# Tuning a nanobody against a ubiquitin-like surface

This site on a polyubiquitin-like protein posed a mixed chemical problem. Its strands exposed hydrophobic side chains, flanked by arginines and polar loops, so a binder had to cover a greasy surface while giving partners to the polar groups around it. The binding outcomes here were derived from predicted structures, so both were computed rather than measured.

Target sequence: MGKIFQVIIYGLRDEKIIIDLGSTEEEMNNTTVLELKTKIVLRLPGNSDSPEDLRLIFANKELKDSAKLSDYQIKDNSVILMILRLPGKN

Starting nanobody: QLQLVESGGGLVQAGGSMRLSCAASGSISNYAMGWHRQAPGKQRELVAAIYSEDTYYDDSVKGRFTISRDNTKNTVYLQMNSLKVEDTAVYYCARYYTSGNGYEIYWGQGTQVTVSS

The two are predicted to dock like this:
């Protein structure tokens, strides 16, 4: 039985989402920020279809889509703040 | 310790305008900041938030309220226009923080806004 590596996502309205990132530290470390945003969007109520609508902040730094989680020293059970932009084609 | 002090509340007639200020005792430059409100008998709810240049509004205030910040003064503002009786509440400034292994909201003490018809 392998360990599940995860991060904890909070929203501005006190939402809490736990995202599974794999069974090895290597899988978590190589996850990109964009991949994480994609996983989060699938868990949001109202079904936002775009990772581009999310901003993620860890330890007071905004996470860039192309970076890996390990570039920000994100580890198992790290806590990340999400800010969801207004849904809006307009 | 960080302190957030709200000011600018008071009594205003429906249709009127009011501007709230939130002065922080420390830097706010890299933080998401927000305004929440709590009406009597209700839960505290998000009104508006700002991160960097992006702003977010609850649908109930969109088009009427504007959040802004002045990082050089460590101050966040909420401009409230076209006020309705339903906007009556205590308004709280918030700073959102994650330390990497925890999440906290730092709250101000609140300022009362009362909108009379």
């Amino acid at each position: 039985m392998g360990k599940i590596f995860q991060v904890i996502i909070y929203g501005l309205r006190d939402e809490k989402i736990i995202i599974d990132l794999g069974s090895t530290e290597e899988e978590m470390n190589n996850t990109t920020v964009l991949e994480l945003k994609t996983k989060i969007v699938l868990r949001l109520p109202g079904n936002s279809d775009s990772p581009e609508d999310l901003r993620l902040i860890f330890a007071n730094k905004e996470l860039k889509d192309s970076a890996k989680l390990s570039d920000y020293q994100i580890k198992d059970n790290s806590v990340i703040l999400m800010i969801l932009r207004l849904p809006g084609k307009n | 310790q960080l302190q957030l002090v709200e000011s600018g509340g008071g009594l205003v007639q429906a249709g009127g305008s009011m501007r709230l200020s939130c002065a922080a005792s420390g830097s706010i430059s890299n933080y998401a900041m927000g305004w929440h409100r709590q009406a009597p008998g209700k839960q505290r709810e998000l009104v508006a938030a700002i991160y960097s240049e992006d702003t977010y509004y609850d649908d109930s205030v969109k088009g009427r309220f504007t959040i802004s910040r002045d990082n050089t003064k460590n101050t966040v503002y909420l401009q409230m226009n076209s006020l309705k009786v339903e906007d009556t509440a205590v308004y709280y400034c918030a700073r959102y923080y994650t330390s990497g292994n925890g999440y906290e909201i730092y709250w101000g003490q609140g300022t009362q806004v009362t909108v009379s018809s």

Numbering is sequential along each chain, with no antibody scheme, and residues belong to the binder unless marked as the target's. Each variant was made from, and compared with, the reference, meaning the best design up to that point.

(1) When introduced into the starting binder, T98V improved predicted binding. In CDR3, T98 had touched target F58 and hydrogen-bonded to the backbone of target V79. Valine, with a methyl in place of the hydroxyl, lay against target V79, I80 and L81 and formed a backbone hydrogen bond with target N60. A nonpolar side chain of similar size probably suited this hydrophobic strand better. T98V was carried forward.

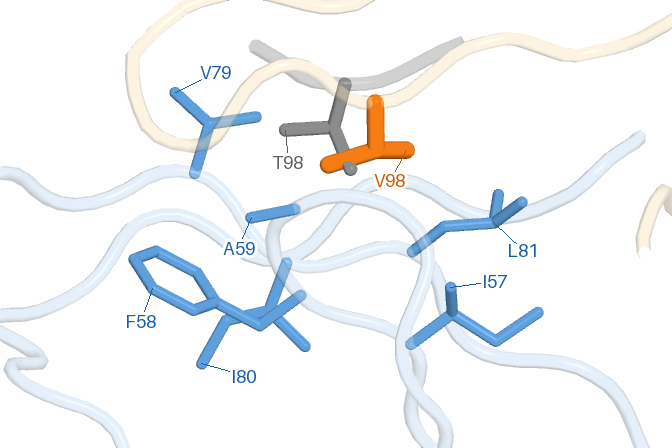
T98V beside target F58, V79, I80 and L81, with the old side chain gray, the new one orange and target residues blue. The close-ups each come from a single predicted structure, whose polar contacts are dashed; some don't hold up in repeat predictions, and the text doesn't count them.

(2) Y51F/Y103L, in CDR2 and CDR3, strongly disfavored modelled binding. F51 still met target R55, I57 and I83, and L103 still met target Y10 and L81. However, the backbone bonds from V98 to target N60 and from G100 to target V79 disappeared, suggesting that the pair had unsettled CDR3. The reference stayed as it was.

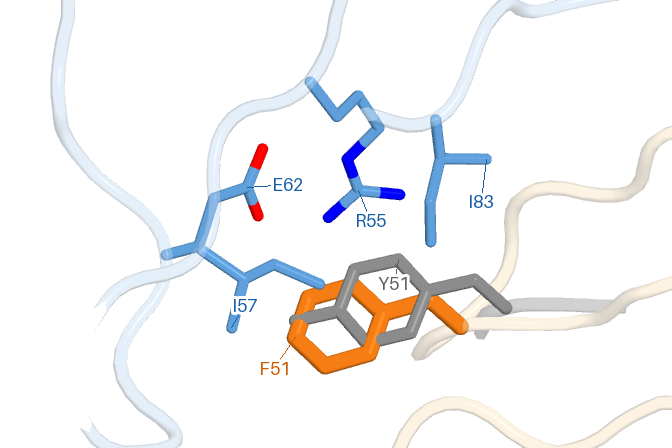
Y51F with target R55, I57, E62 and I83.

(3) Introduced into the reference, Y96H/S99T produced a loss in predicted binding. Histidine kept the tyrosine's contact with target L12, while T99, like serine, only grazed the surface. Y56 also shifted from target R13 to target I83 and R85. A smaller, more polar ring may have covered the leucine less well, although neither CDR3 mutation was tested alone. Both were dropped.

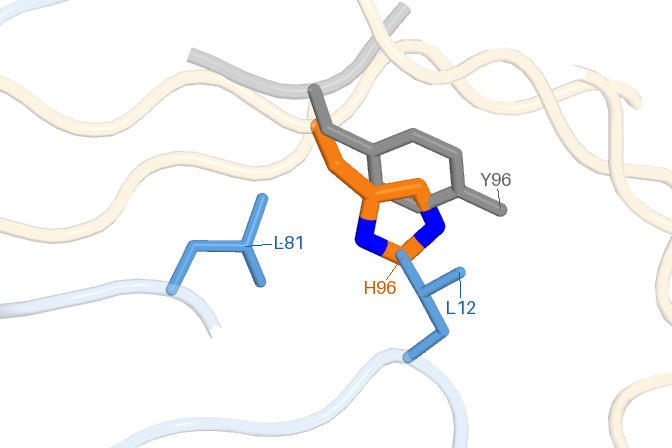
Y96H with target L12 and L81.

(4) Introducing D54Q/S99V severely impaired computed binding. D54 in CDR2 had formed a salt bridge with target R55, which neutral glutamine cannot reproduce, whereas S99 in CDR3 had only brushed target A59. Losing the charge was a plausible cause, but the variant could not be placed reliably on the target, so its contacts remained unknown. It was discarded.

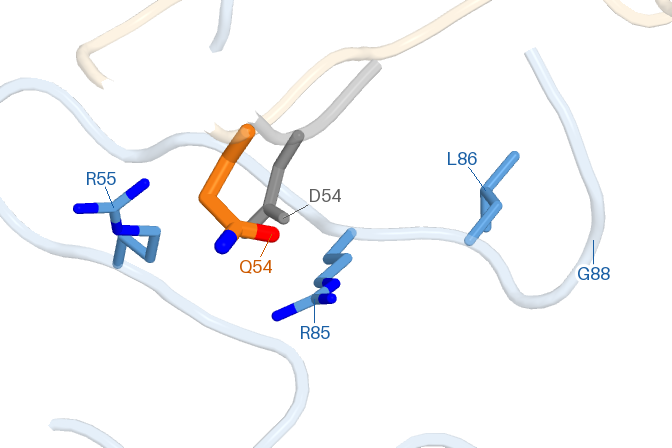
D54Q with target R55, R85 and L86.

(5) Y56W/N101L, in CDR2 and CDR3, disfavored predicted binding. Y56 had hydrogen-bonded to target R13 and rested against target R13 and L86; the bulkier tryptophan merely skimmed target L84 and P87. Position 101 stayed marginal beside target V79, so the visible loss was at 56, though both mutations could have contributed. Neither was kept.

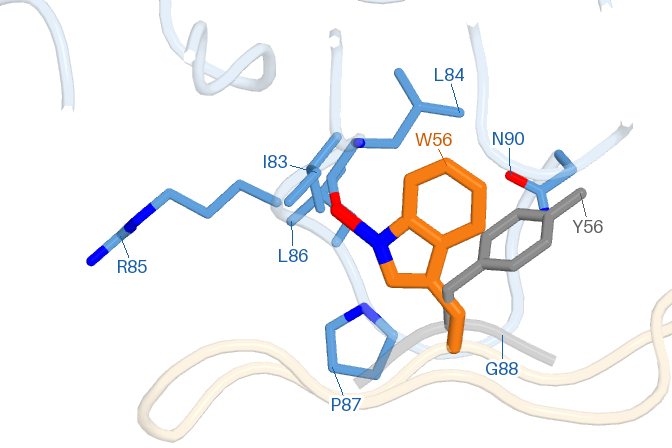
Y56W with target L84, R85, L86 and P87.

(6) Added to the reference, Y31L/Y51W produced a large loss in modelled binding. L31 in CDR1 scarcely reached target N60, against which tyrosine had rested. W51 in CDR2 stayed against target R55, I57 and I83 but lost the backbone bond to target R55, and V98 lost its bond to target N60. The shorter side chain at 31, the larger ring at 51, or both may have disturbed the fit. The reference was unchanged.

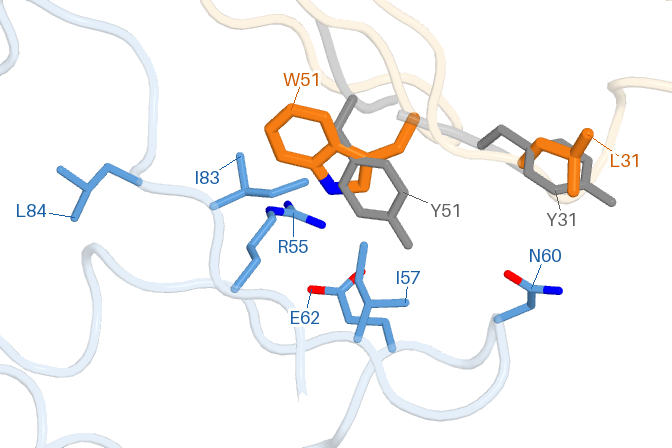
Y31L/Y51W with target R55, I57, N60 and I83.

(7) When introduced into the binder, Y56L/Y96I severely impaired predicted binding. L56 in CDR2 traded the tyrosine's contacts with target R13 and L86 for target L12, and I96 in CDR3 touched target L12 and L81. Meanwhile, Y103 lost target L81 and V98 lost its backbone bond to target N60. The new aliphatic contacts, even with a new backbone bond from Y57 to target R13, apparently did not repay those sacrificed. This pair was set aside.

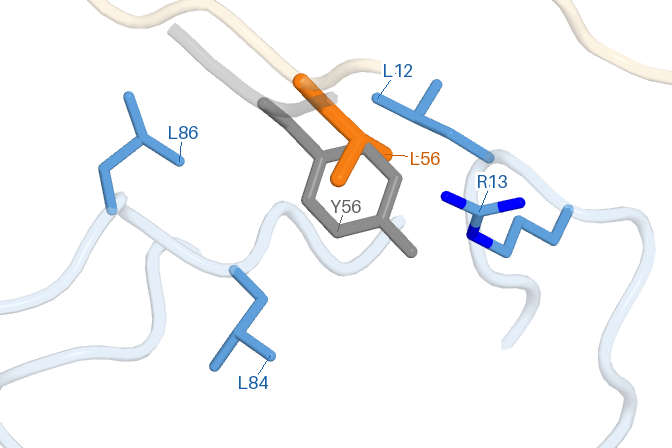
Y56L with target L12, R13, L84 and L86.

(8) N101T/G102A within CDR3 favored predicted binding. Both positions had only glancing contact with target V79 before and after, but V98 gained a backbone bond to target A59. Threonine and alanine restrict the backbone more than asparagine and glycine, so together they may have steadied the loop. Both joined T98V in the reference.

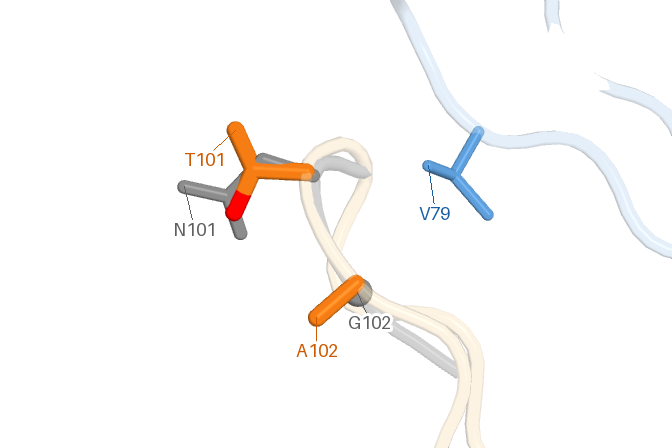
N101T/G102A with target V79.

(9) In the reference, T55H/Y103G produced a large loss in computed binding. Glycine removed the CDR3 ring lying against target Y10 and L81, and V98 lost its bond to target A59, although I105 picked up target Y10 and D14. T55 in CDR2 had made no lasting contact and histidine only grazed target K89 and N90, making the missing ring the likelier cause. Neither mutation was retained.

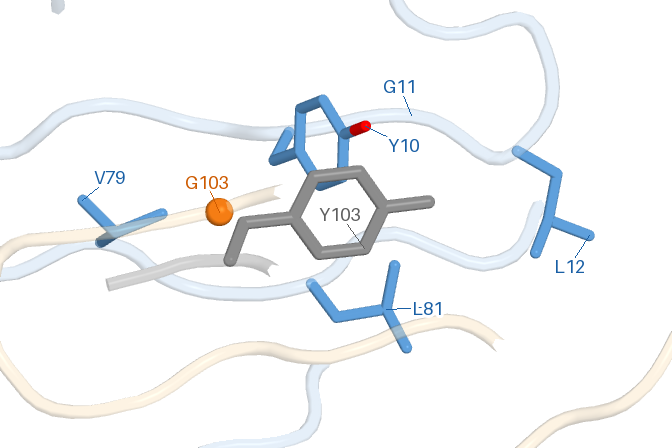
Y103G with target Y10, V79 and L81.

(10) Introducing V98L/G100E into CDR3 severely impaired modelled binding. Leucine additionally reached target I57, F58 and I80 but lost the backbone bonds to target A59 and N60. E100 kept the backbone bond to target V79 and leaned on target F58. The extra bulk may have pried the backbones apart near 98 even as it touched more of the surface. The variant was discarded.

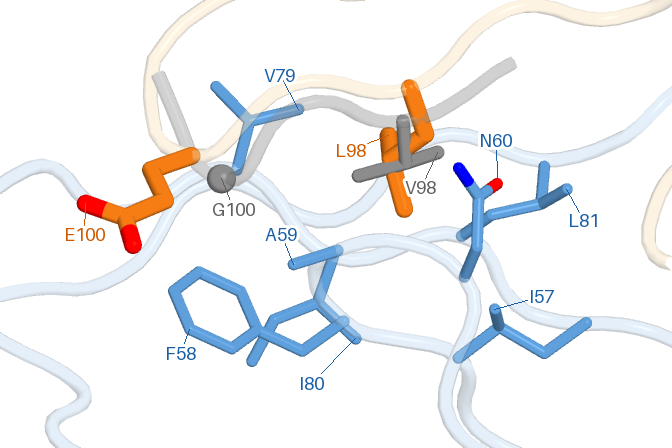
V98L/G100E with target F58, A59, N60 and V79.

(11) Y96I/A102M within CDR3 strongly disfavored predicted binding. Position 96 left target L12 for target L81, which Y103 lost, while M102 stayed peripheral beside target V79. Target L81 had changed partners in the same way in variant 7, suggesting that isoleucine at 96 competed with Y103. The reference stood.

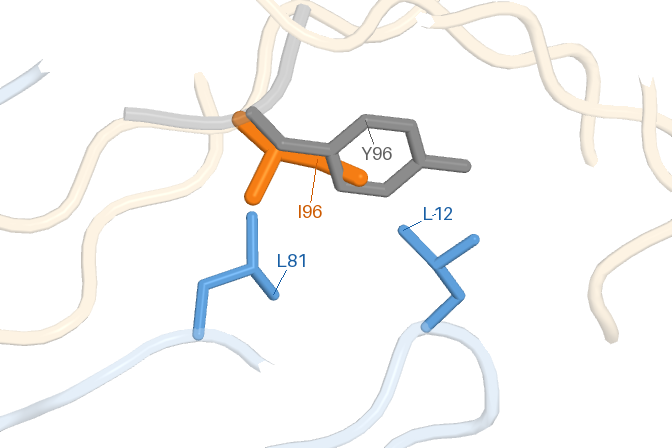
Y96I with target L12 and L81.

(12) Introduced into the reference, Y51N produced a large loss in computed binding. Asparagine retained target I83 but lost target I57 and R55, including the backbone bond. As a single mutation, it tied the loss directly to this CDR2 position. The small polar group probably could not span the patch that the aromatic ring had covered, and tyrosine stayed.

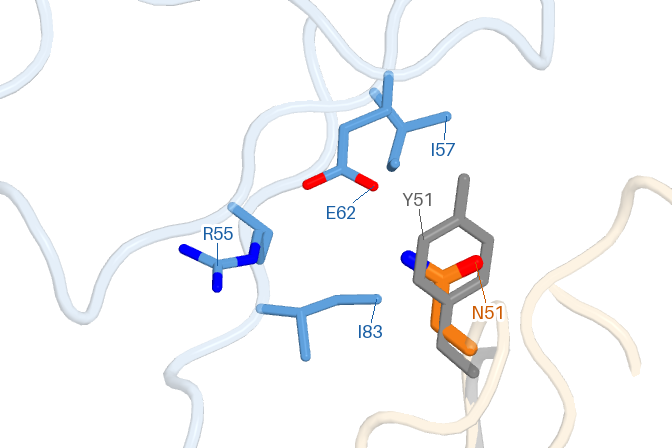
Y51N with target R55, I57 and I83.

(13) Introducing Y57S/T101G impaired predicted binding. In CDR2, S57 lost the tyrosine's faint contacts with target R13 and L86. G101 remained marginal, but V98 lost its bond to target A59, perhaps because glycine loosened CDR3. The two effects could not be separated, and both mutations were dropped.

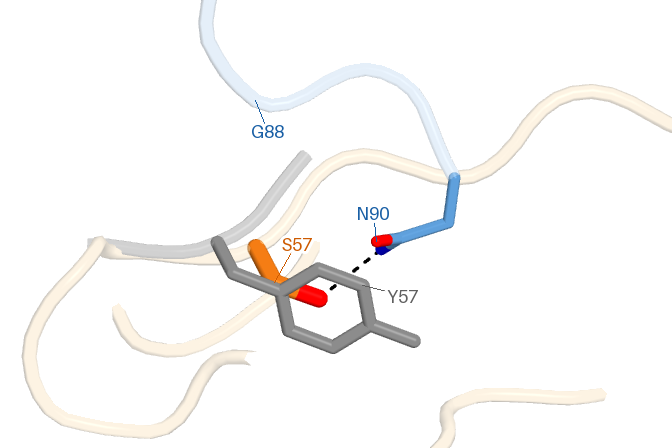
Y57S with target G88 and N90.

(14) Y56W alone within CDR2 disfavored modelled binding. Tryptophan kept target L86 and added target R13, while Y97 reached target N60 and Y103 hydrogen-bonded to the backbone of target G11. These contacts did not explain the loss. Tyrosine remained at 56.

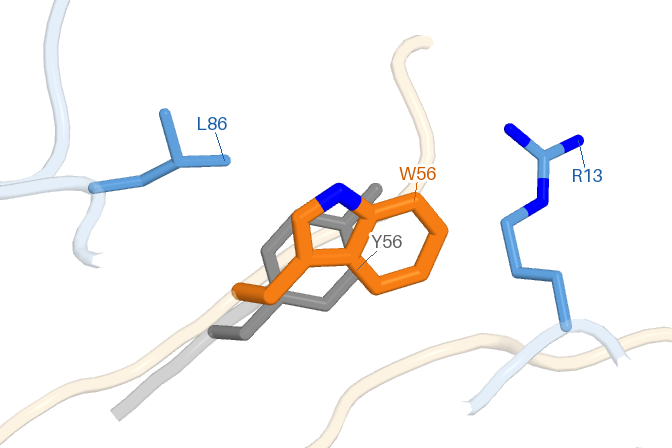
Y56W with target R13 and L86.

(15) In the reference, N30D/Y97D produced a gain in predicted binding. Position 30 in CDR1 still only brushed target N60, and position 97 in CDR3 made no lasting contact before or after, but Y56 gained a hydrogen bond to target R55. Added negative charge may have complemented the site's arginines from a distance, although neither aspartate formed a salt bridge with them. Both mutations were carried forward.

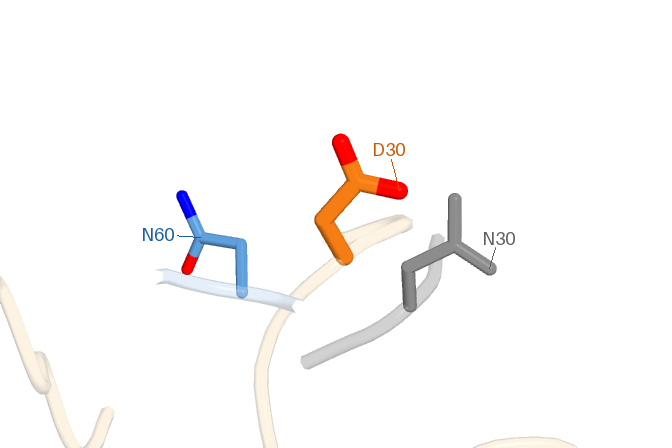
N30D with target N60.

(16) Introducing V98W/G100V into CDR3 severely impaired computed binding. Tryptophan touched target I57 and L81 but lost target V79 and I80 and the backbone bond to target A59, and Y51 lost its bond to target R55. V100 kept the bond to target V79 and added target F58. As in variant 10, enlarging both positions probably crowded the loop, and the pair was discarded.

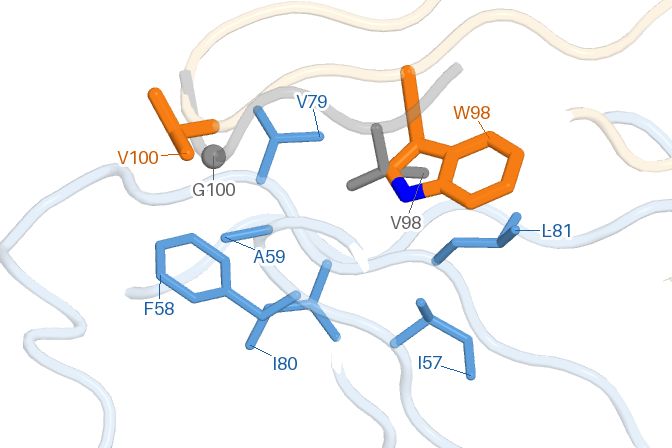
V98W/G100V with target I57, F58, A59 and V79.

(17) Y31T/Y51I, in CDR1 and CDR2, strongly disfavored predicted binding. T31 lost a faint contact with target N60, and I51 kept target I57 and I83 but lost target R55 and E62, including the backbone bond. Hydrophobicity alone seemed insufficient at 51, though the change at 31 may also have contributed. Neither was kept.

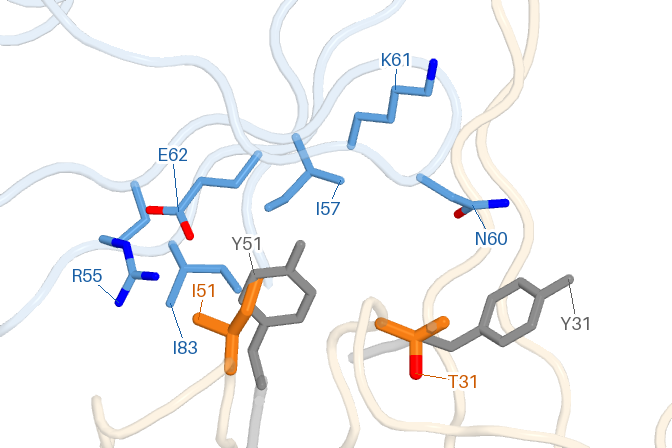
Y31T/Y51I with target R55, I57, N60 and I83.

The best design was variant 15, which carried N30D/Y97D/T98V/N101T/G102A. It had a confidently modelled interface and was predicted to bind far better than the start.

Final sequence: QLQLVESGGGLVQAGGSMRLSCAASGSISDYAMGWHRQAPGKQRELVAAIYSEDTYYDDSVKGRFTISRDNTKNTVYLQMNSLKVEDTAVYYCARYDVSGTAYEIYWGQGTQVTVSS

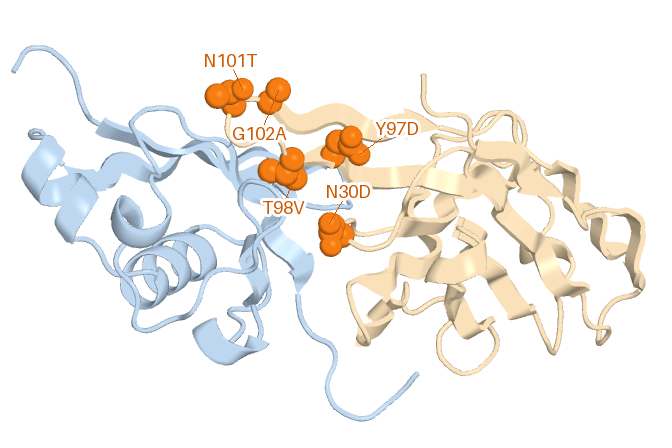
The final complex, with the target pale blue, the binder pale orange and mutated side chains as orange spheres.

Against this target, the predictions favored compact valine at 98 on target V79, I80 and L81, with backbone bonds from V98 to target A59 and from G100 to target V79. They favored tyrosines over the surrounding surface: Y51 on target R55, I57 and I83, Y56 on target I83, L84 and R85, Y96 on target L12, and Y103 on target Y10 and L81. Acidic residues met the arginines, with D54 pairing with target R55 and R85, and D58 with target R13. At the margins, the predictions favored T101 with A102 and D30 with D97, each as a pair. They disfavored asparagine at 51 and tryptophan at 56 as single mutations. They also disfavored other replacements of those four tyrosines, loss of the charge at 54, and enlargement of 98 and 100, although these changes were tested only in paired mutations.